Engineer: The target is the ribonuclease P protein component from Hoyosella: MLPPANRIRSHREFTKTVRGGVKVGQRDIVLYILRSDETELARTGGPRFGLIVSKAVGNAVERHRVSRVLRHAISRVCANVDWRADVVVRALPRSRDSSYFEMIHQLERGLSRADVLAGAR

The starting nanobody, numbered sequentially along its chain, is: QVQLVESGGGSVQAGGSLRLSCAASGYTVSTLEIAWFRQAPGKGDERVAVIGSRFSVTNYADSVKGRFTISQDNAKNTVYLQMNSLKPEDTALYYCASRTIFSRKGKWPNWGQGTQVTVSS

Predicted structure:
Amino acid sequence: MLPPANRIRSHREFTKTVRGGVKVGQRDIVLYILRSDETELARTGGPRFGLIVSKAVGNAVERHRVSRVLRHAISRVCANVDWRADVVVRALPRSRDSSYFEMIHQLERGLSRADVLAGAR
Amino acid sequence: QVQLVESGGGSVQAGGSLRLSCAASGYTVSTLEIAWFRQAPGKGDERVAVIGSRFSVTNYADSVKGRFTISQDNAKNTVYLQMNSLKPEDTALYYCASRTIFSRKGKWPNWGQGTQVTVSS
Repeated sequence: MLPPANRIRSHREFTKTVRGGVKVGQRDIVLYILRSDETELARTGGPRFGLIVSKAVGNAVERHRVSRVLRHAISRVCANVDWRADVVVRALPRSRDSSYFEMIHQLERGLSRADVLAGAR
Repeated sequence: QVQLVESGGGSVQAGGSLRLSCAASGYTVSTLEIAWFRQAPGKGDERVAVIGSRFSVTNYADSVKGRFTISQDNAKNTVYLQMNSLKPEDTALYYCASRTIFSRKGKWPNWGQGTQVTVSS
């Protein structure tokens, strides 16, 4: 679904993002955003994403649907984001009932919130 | 390119209020993040407020929280800074800056000329 260039590639990078990233909550998802410093700006491509869809979200069918909806929404959002950042998206239980368009909105609002919280000049 | 024009500066006594305006042209404000910065004599720049206009998300410096409010009027393509309970230490050259939402560098490529605010005891 997501091209390899837009996926977090390793468990280590995934963990680094969750532990070190800015946490931004939305209604149905939580985002952890770790922006690259200037030394990492040599990385090519746009943002990279990882998903957490745990058993708290639902049964296997429900989790597959949520994962699919989120991957489609992330693919759409990637086209509009020119960051060098790693983003982990954690689905909350309410995400079971979220539409594709609701997910796009929440992803974009969460990323905008993180961008505004960044204080560097 | 984006052109930014500040207005509304002036002199007031401590405890007074002013409203600064940042009129944008070249781009619709709703596609931008806009921030107010200030530079006091002998001090570095301070970002006092920022708005991500698409989702109306805001952030403030601790020094101005509760006293300053950033807002937008999309019909006039303008961002405002309402400054209440002004103190002598708020005396500075105030200027607005813009960047596109989710910009790669996280820096502010476009700056206005500034408007002077002087708060007397």

Analyst: Every structure and effect here comes from computational prediction, not measurement.

Engineer: I only have budget for mutants predicted to improve binding. Does E33I/I101P qualify?

Analyst: It qualifies; predicted binding goes up. Glu33 in the binder's CDR1 sits against the target's Asp115, and isoleucine removes that like-charge pairing, a plausible source of the gain. In CDR3, Pro101 only grazes Asp115, as Ile101 does. Neither replacement is isolated, and both enter the baseline.

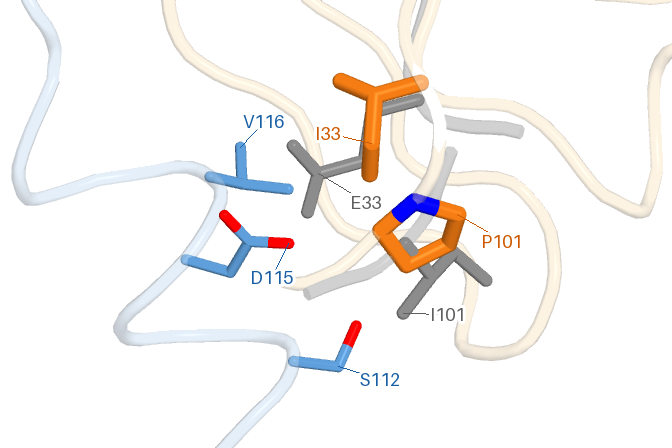
E33I/I101P near target Ser112, Asp115 and Val116, with old side chains gray, new ones orange and target residues blue. Only one of the repeated predictions is pictured each time, with dashes for its possible hydrogen bonds; the text counts only contacts that most of the models share.

Engineer: What happens to binding in the F55Y mutant?

Analyst: It likely stays put. Phe55 in CDR2 lies against the target's His105, Glu108, Arg109 and Ser112. Tyrosine adds a hydrogen bond to Glu108 but gives up Ser112, and the binder's Phe102 loses a backbone bond to target Asp82. These may cancel, and Phe55 stays.

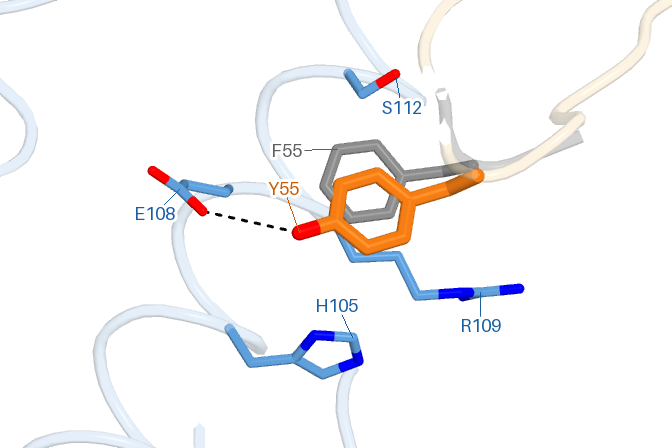
F55Y with target His105, Glu108, Arg109 and Ser112.

Engineer: Evaluate R54Y/N59E: better binder, worse binder, or equivalent?

Analyst: Worse, by prediction. In CDR2, Tyr54 trades arginine's salt bridge with target Glu108 for a backbone hydrogen bond to Ser112. Glu59 keeps asparagine's contact with target Leu117 and gains a salt bridge to Arg113, yet the pair still loses ground. The Phe102 backbone bond to Asp82 also disappears.

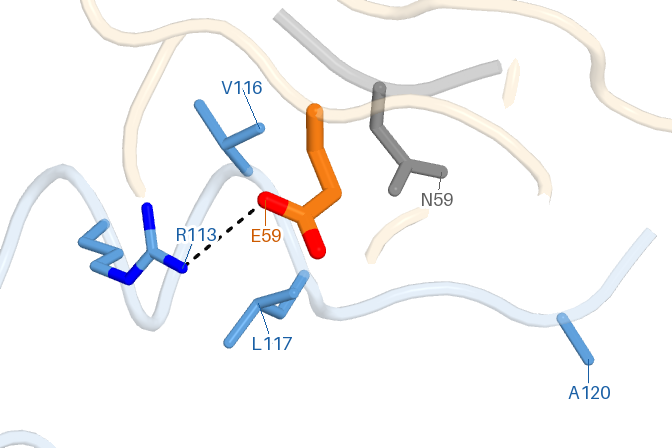
N59E with target Arg113, Val116, Leu117 and Ala120.

Engineer: Does F55W/F102H qualify for the budget?

Analyst: It doesn't; predicted binding goes down. Trp55 touches the same target residues as phenylalanine. Phe102 in CDR3 nestles among the target's Val81, Trp83, Leu111, Ser112 and Asp115, while histidine loses Val81, Ser112 and the backbone bond to Asp82. A smaller, more polar ring probably suits this largely hydrophobic patch less well, though Trp55 may share the blame.

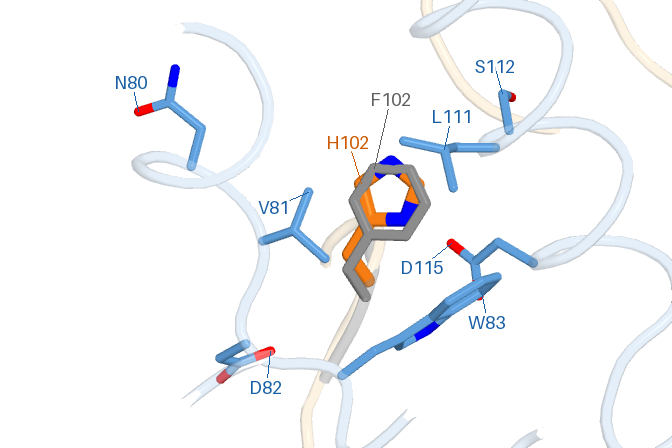
F102H with target Val81, Asp82, Trp83, Leu111 and neighbors.

Engineer: What does N59Q/F102G do to binding?

Analyst: It likely goes down. Gln59 rests on target Leu117 just as asparagine does. Gly102 retains a backbone hydrogen bond to Asp115 but has no side chain to cover the hydrophobic patch, which is the likelier cause.

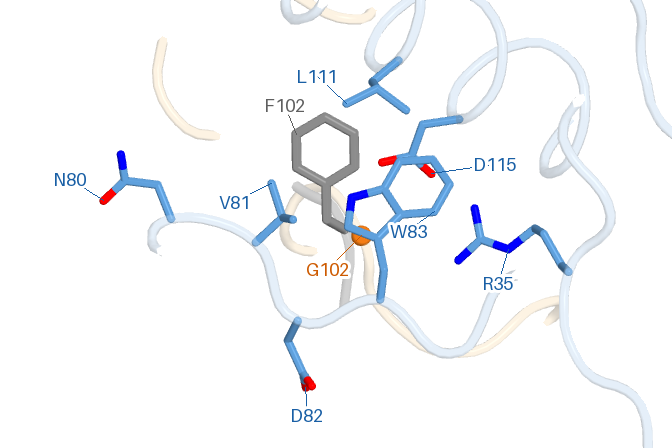
F102G with target Val81, Trp83, Leu111, Asp115 and neighbors.

Engineer: Is R54Y/P101A better, worse, or equivalent?

Analyst: Far worse in the prediction, with no reliable binding arrangement. The replacements remove the arginine that pairs with target Glu108 and a proline that may stiffen CDR3. Both mutants carrying Tyr54 fall behind, but neither tests it alone.

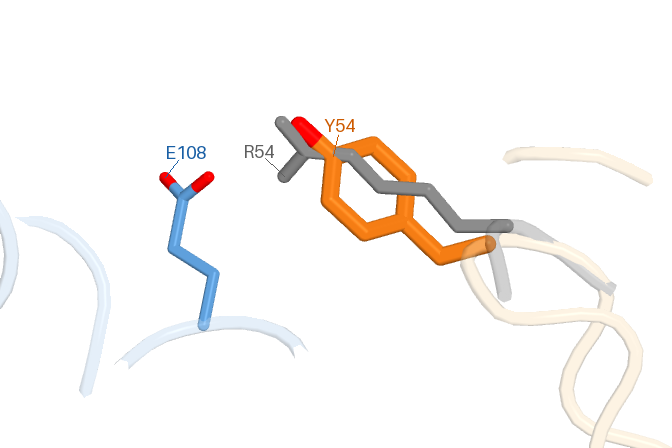
R54Y near target Glu108, with the mutant laid onto the baseline's pose.

Engineer: Is T31G/F55L worth the budget?

Analyst: No; predicted binding is flat. Position 31 in CDR1 has no consistent target contact with either residue. Leu55 gives up the target's His105 and Ser112 but still leans on Glu108 and Arg109, adding a backbone hydrogen bond to the latter. An aromatic ring seems optional here. The baseline stands.

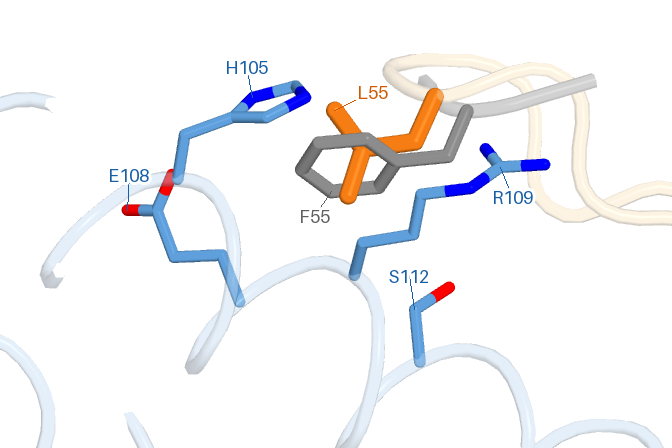
F55L with target His105, Glu108, Arg109 and Ser112.

Engineer: What happens with R99K?

Analyst: Binding likely goes down. Arg99 in CDR3 forms both a salt bridge with target Asp115 and a hydrogen bond to its backbone. Lysine keeps only the salt bridge, suggesting that arginine's broad guanidinium group matters beyond its charge.

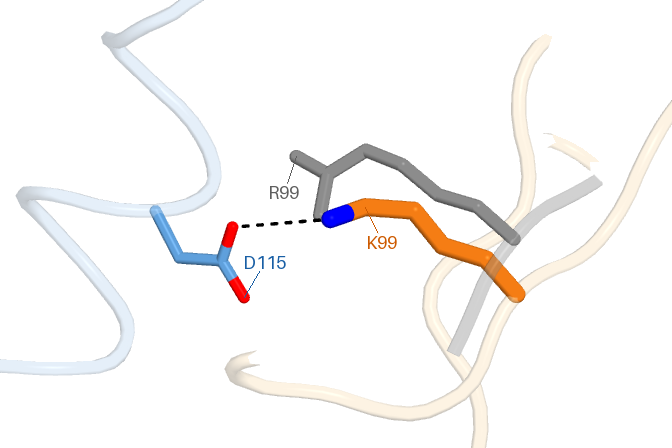
R99K with target Asp115.

Engineer: How do you rate R104Q?

Analyst: Equivalent, as modelled. Arg104 in CDR3 pairs with target Asp82 and bonds to the Gly45 backbone, but sits near the like-charged Arg84. Glutamine instead touches Asp37, Glu38 and Arg84, bonding to the Asp37 backbone. New contacts and relief from repulsion may offset the lost salt bridge. Arg104 stays.

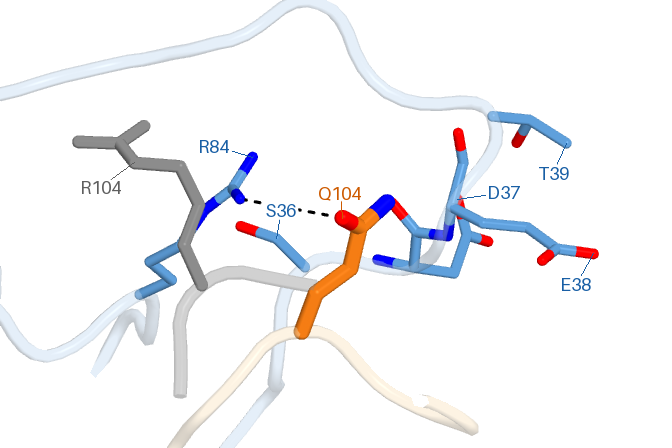
R104Q near target Asp37, Glu38 and Arg84, with the old binder laid onto the new pose.

Engineer: Does I33K qualify?

Analyst: It doesn't; predicted binding goes down. Where isoleucine only brushes target Asp115, lysine forms a salt bridge and a hydrogen bond to its backbone. However, the binder's Arg99 loses its own salt bridge there, so the positive side chains appear to compete for one partner.

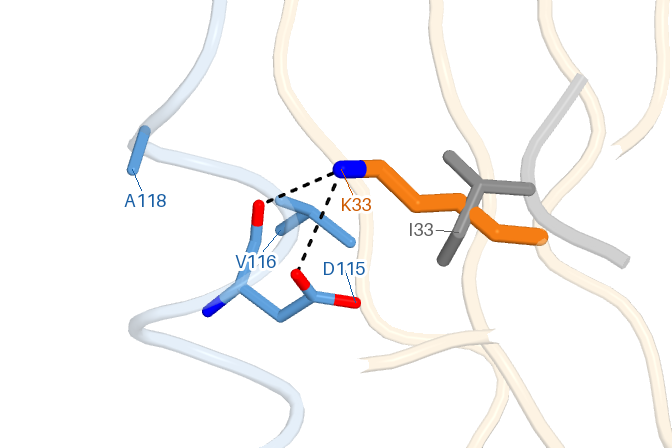
I33K with target Asp115, Val116 and Ala118.

Engineer: What becomes of binding with F55T/R99V?

Analyst: It likely drops sharply, and no dependable pose emerges. Threonine offers much less surface than Phe55 to the target helix around Arg109, and valine cannot supply Arg99's polar bonds to Asp115. Either loss, or both, could be responsible.

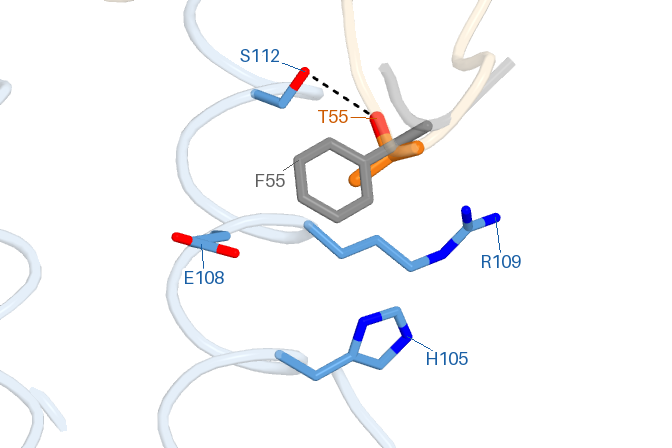
F55T with target His105, Glu108, Arg109 and Ser112.

Engineer: Evaluate G52N/G106T.

Analyst: A better predicted binder. In CDR2, Gly52 merely skims target Val116, whereas asparagine hydrogen-bonds to Ser112. In CDR3, Thr106 adds light contact with target Gly119 and Ala120 to glycine's brush with Arg35. The binder's framework also gains: Asp45 pairs with target Arg121, and Arg47 bonds to the Leu117 backbone. Arg54 loses its salt bridge to Glu108, so that bridge looks dispensable. The credit can't be divided, and both replacements join the baseline.

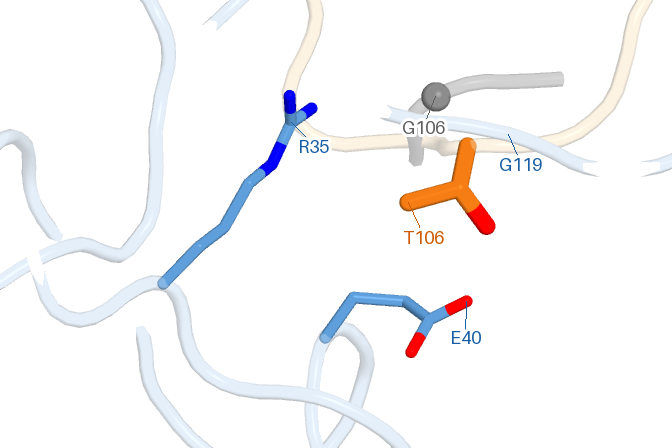
G106T with target Arg35, Glu40 and Gly119.

Engineer: Should the budget cover F55N/V57L?

Analyst: No; predicted binding goes down. Asn55 hydrogen-bonds to target Ser112 but abandons phenylalanine's packing on Glu108 and Arg109, and the binder's Asn52 loses its bond to that serine. Leu57, also in CDR2, keeps valine's contacts with target Ser112 and Arg113 but loses Val116. The loop probably fits the helix less snugly.

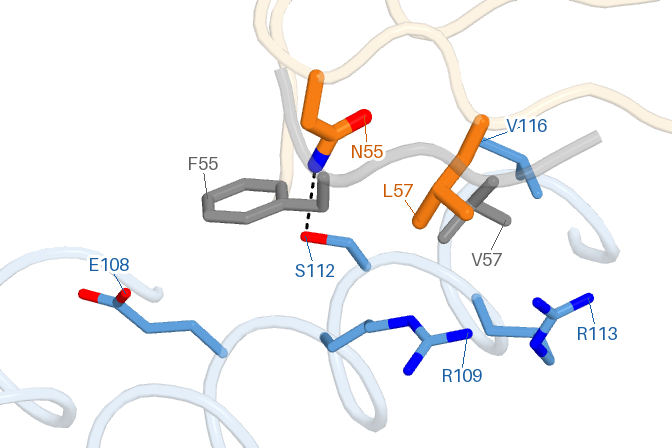
F55N/V57L with target Glu108, Arg109, Ser112, Arg113 and Val116.

Engineer: What happens in the V57I/W108Y mutant?

Analyst: Binding likely stays put. Ile57 keeps valine's contacts and reaches target Arg109, while the binder's Asn52 and Ser56 lose hydrogen bonds to the helix and Arg54 regains its salt bridge. In CDR3, Tyr108 rests on target Gly119 without tryptophan's hydrogen bond to that backbone. The baseline is unchanged.

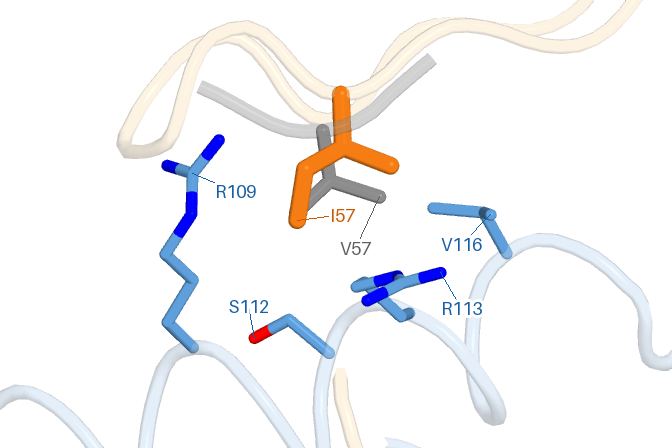
V57I with target Arg109, Ser112, Arg113 and Val116.

Engineer: Is F55E/F102L better, worse, or equivalent?

Analyst: Predicted to be far worse, with no trustworthy pose to inspect. Glu55 would put a negative charge beside target Glu108, and Leu102 removes the ring that lies against target Trp83 and Leu111. Both explanations are plausible, but neither is isolated.

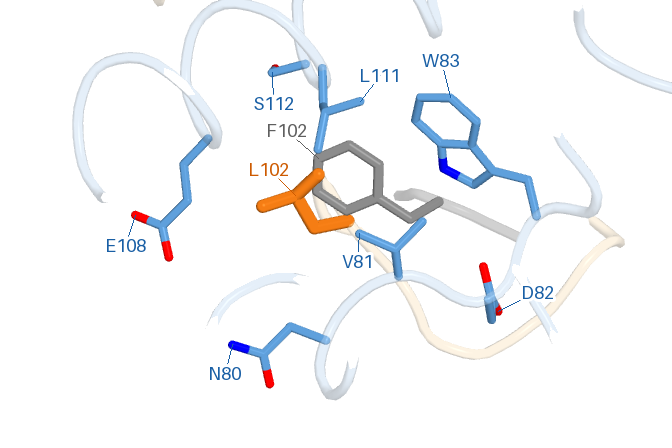
F102L with target Val81, Trp83, Leu111 and neighbors.

Engineer: Does F102Y/R104F make the budget?

Analyst: It doesn't; predicted binding falls steeply. Tyr102 keeps phenylalanine's packing and adds a hydrogen bond to the target's Glu108 backbone, but loses the backbone pairing with Asp82 and Trp83. Phe104 lies against Asp82, Trp83 and Arg84 without arginine's salt bridge or hydrogen bonds. Since Gln104 is tolerated, the lost charge alone seems insufficient; disturbed backbone pairing along CDR3 may contribute.

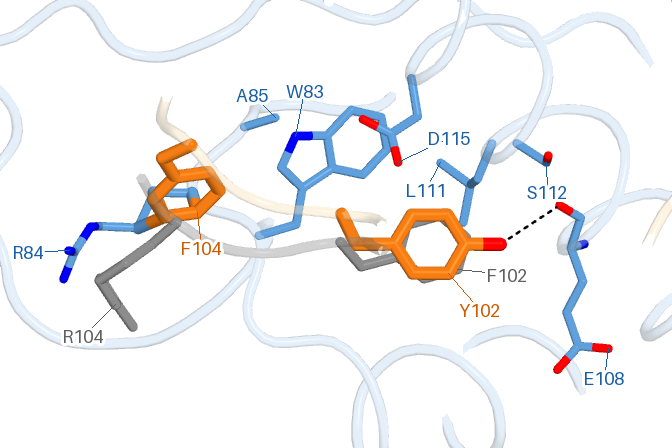
F102Y/R104F with target Trp83, Arg84, Glu108, Leu111 and neighbors.

Engineer: What does W108Y do by itself?

Analyst: Binding likely goes up. Tyrosine again stays on target Gly119 and forfeits tryptophan's hydrogen bond, while the binder's Ile33 settles against Asp115. Those contacts don't clearly explain the gain. The flat result with V57I suggests that Ile57 offsets the benefit. Tyr108 enters the baseline.

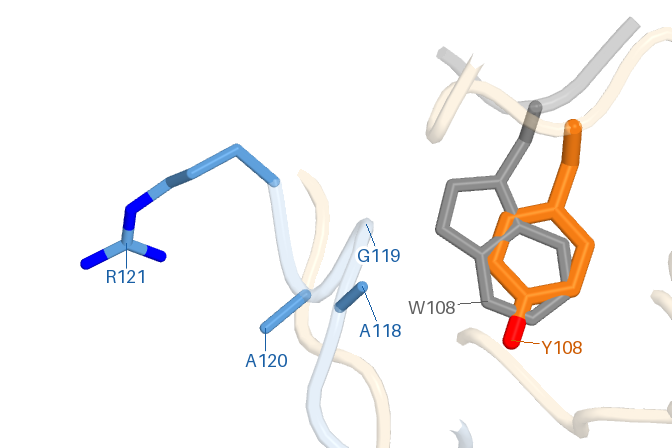
W108Y with target Ala118, Gly119, Ala120 and Arg121.

Engineer: How does K105R compare?

Analyst: Equivalent in the prediction. Neither lysine nor arginine at this CDR3 position holds a lasting target contact, and the charge is unchanged. Lys105 stays.

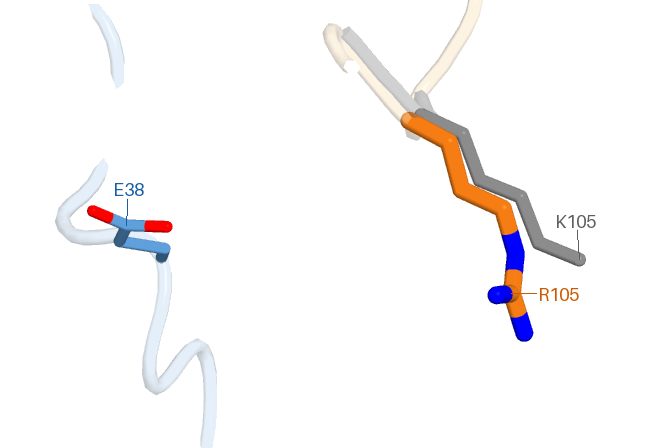
K105R with target Glu38.

Engineer: Which design is best overall?

Analyst: The one carrying E33I/G52N/I101P/G106T/W108Y. It has a confidently modelled interface and is predicted to bind far better than the start: QVQLVESGGGSVQAGGSLRLSCAASGYTVSTLIIAWFRQAPGKGDERVAVINSRFSVTNYADSVKGRFTISQDNAKNTVYLQMNSLKPEDTALYYCASRTPFSRKTKYPNWGQGTQVTVSS

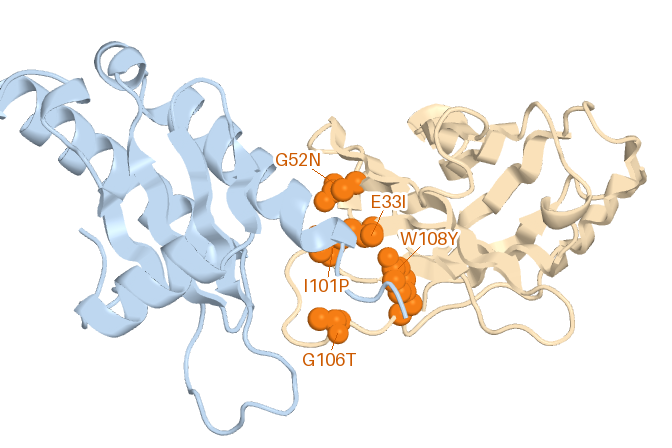
The final complex, with the target pale blue, the binder pale orange and side chains that differ from the start as orange spheres.

Engineer: What does this target want from a binder?

Analyst: The predictions favor phenylalanine at binder position 102, covering target Val81, Trp83 and Leu111, with CDR3 backbone bonds to Asp82 and Asp115. They favor arginine at 99 as the partner for Asp115, and an uncharged residue such as isoleucine at 33 beside it.

Along the target helix from Glu108 to Leu117, they favor a sizable hydrophobic side chain at binder position 55, where phenylalanine, tyrosine and leucine all serve, and valine at 57. Framework Arg47 grips the target backbone from Val116 to Ala118, and tyrosine is preferred to tryptophan at binder position 108. Asn52, Pro101 and Thr106 belong to favorable pairs, while 104 accepts arginine or glutamine.

The predictions argue against either charge at 33 and against replacing Arg99. Replacing Phe102, putting tyrosine at 54, or making 55 small and polar or acidic also looks unfavorable, though all of that evidence comes from paired replacements. A new salt bridge or hydrogen bond is no assurance of better predicted binding, especially when it displaces an existing one.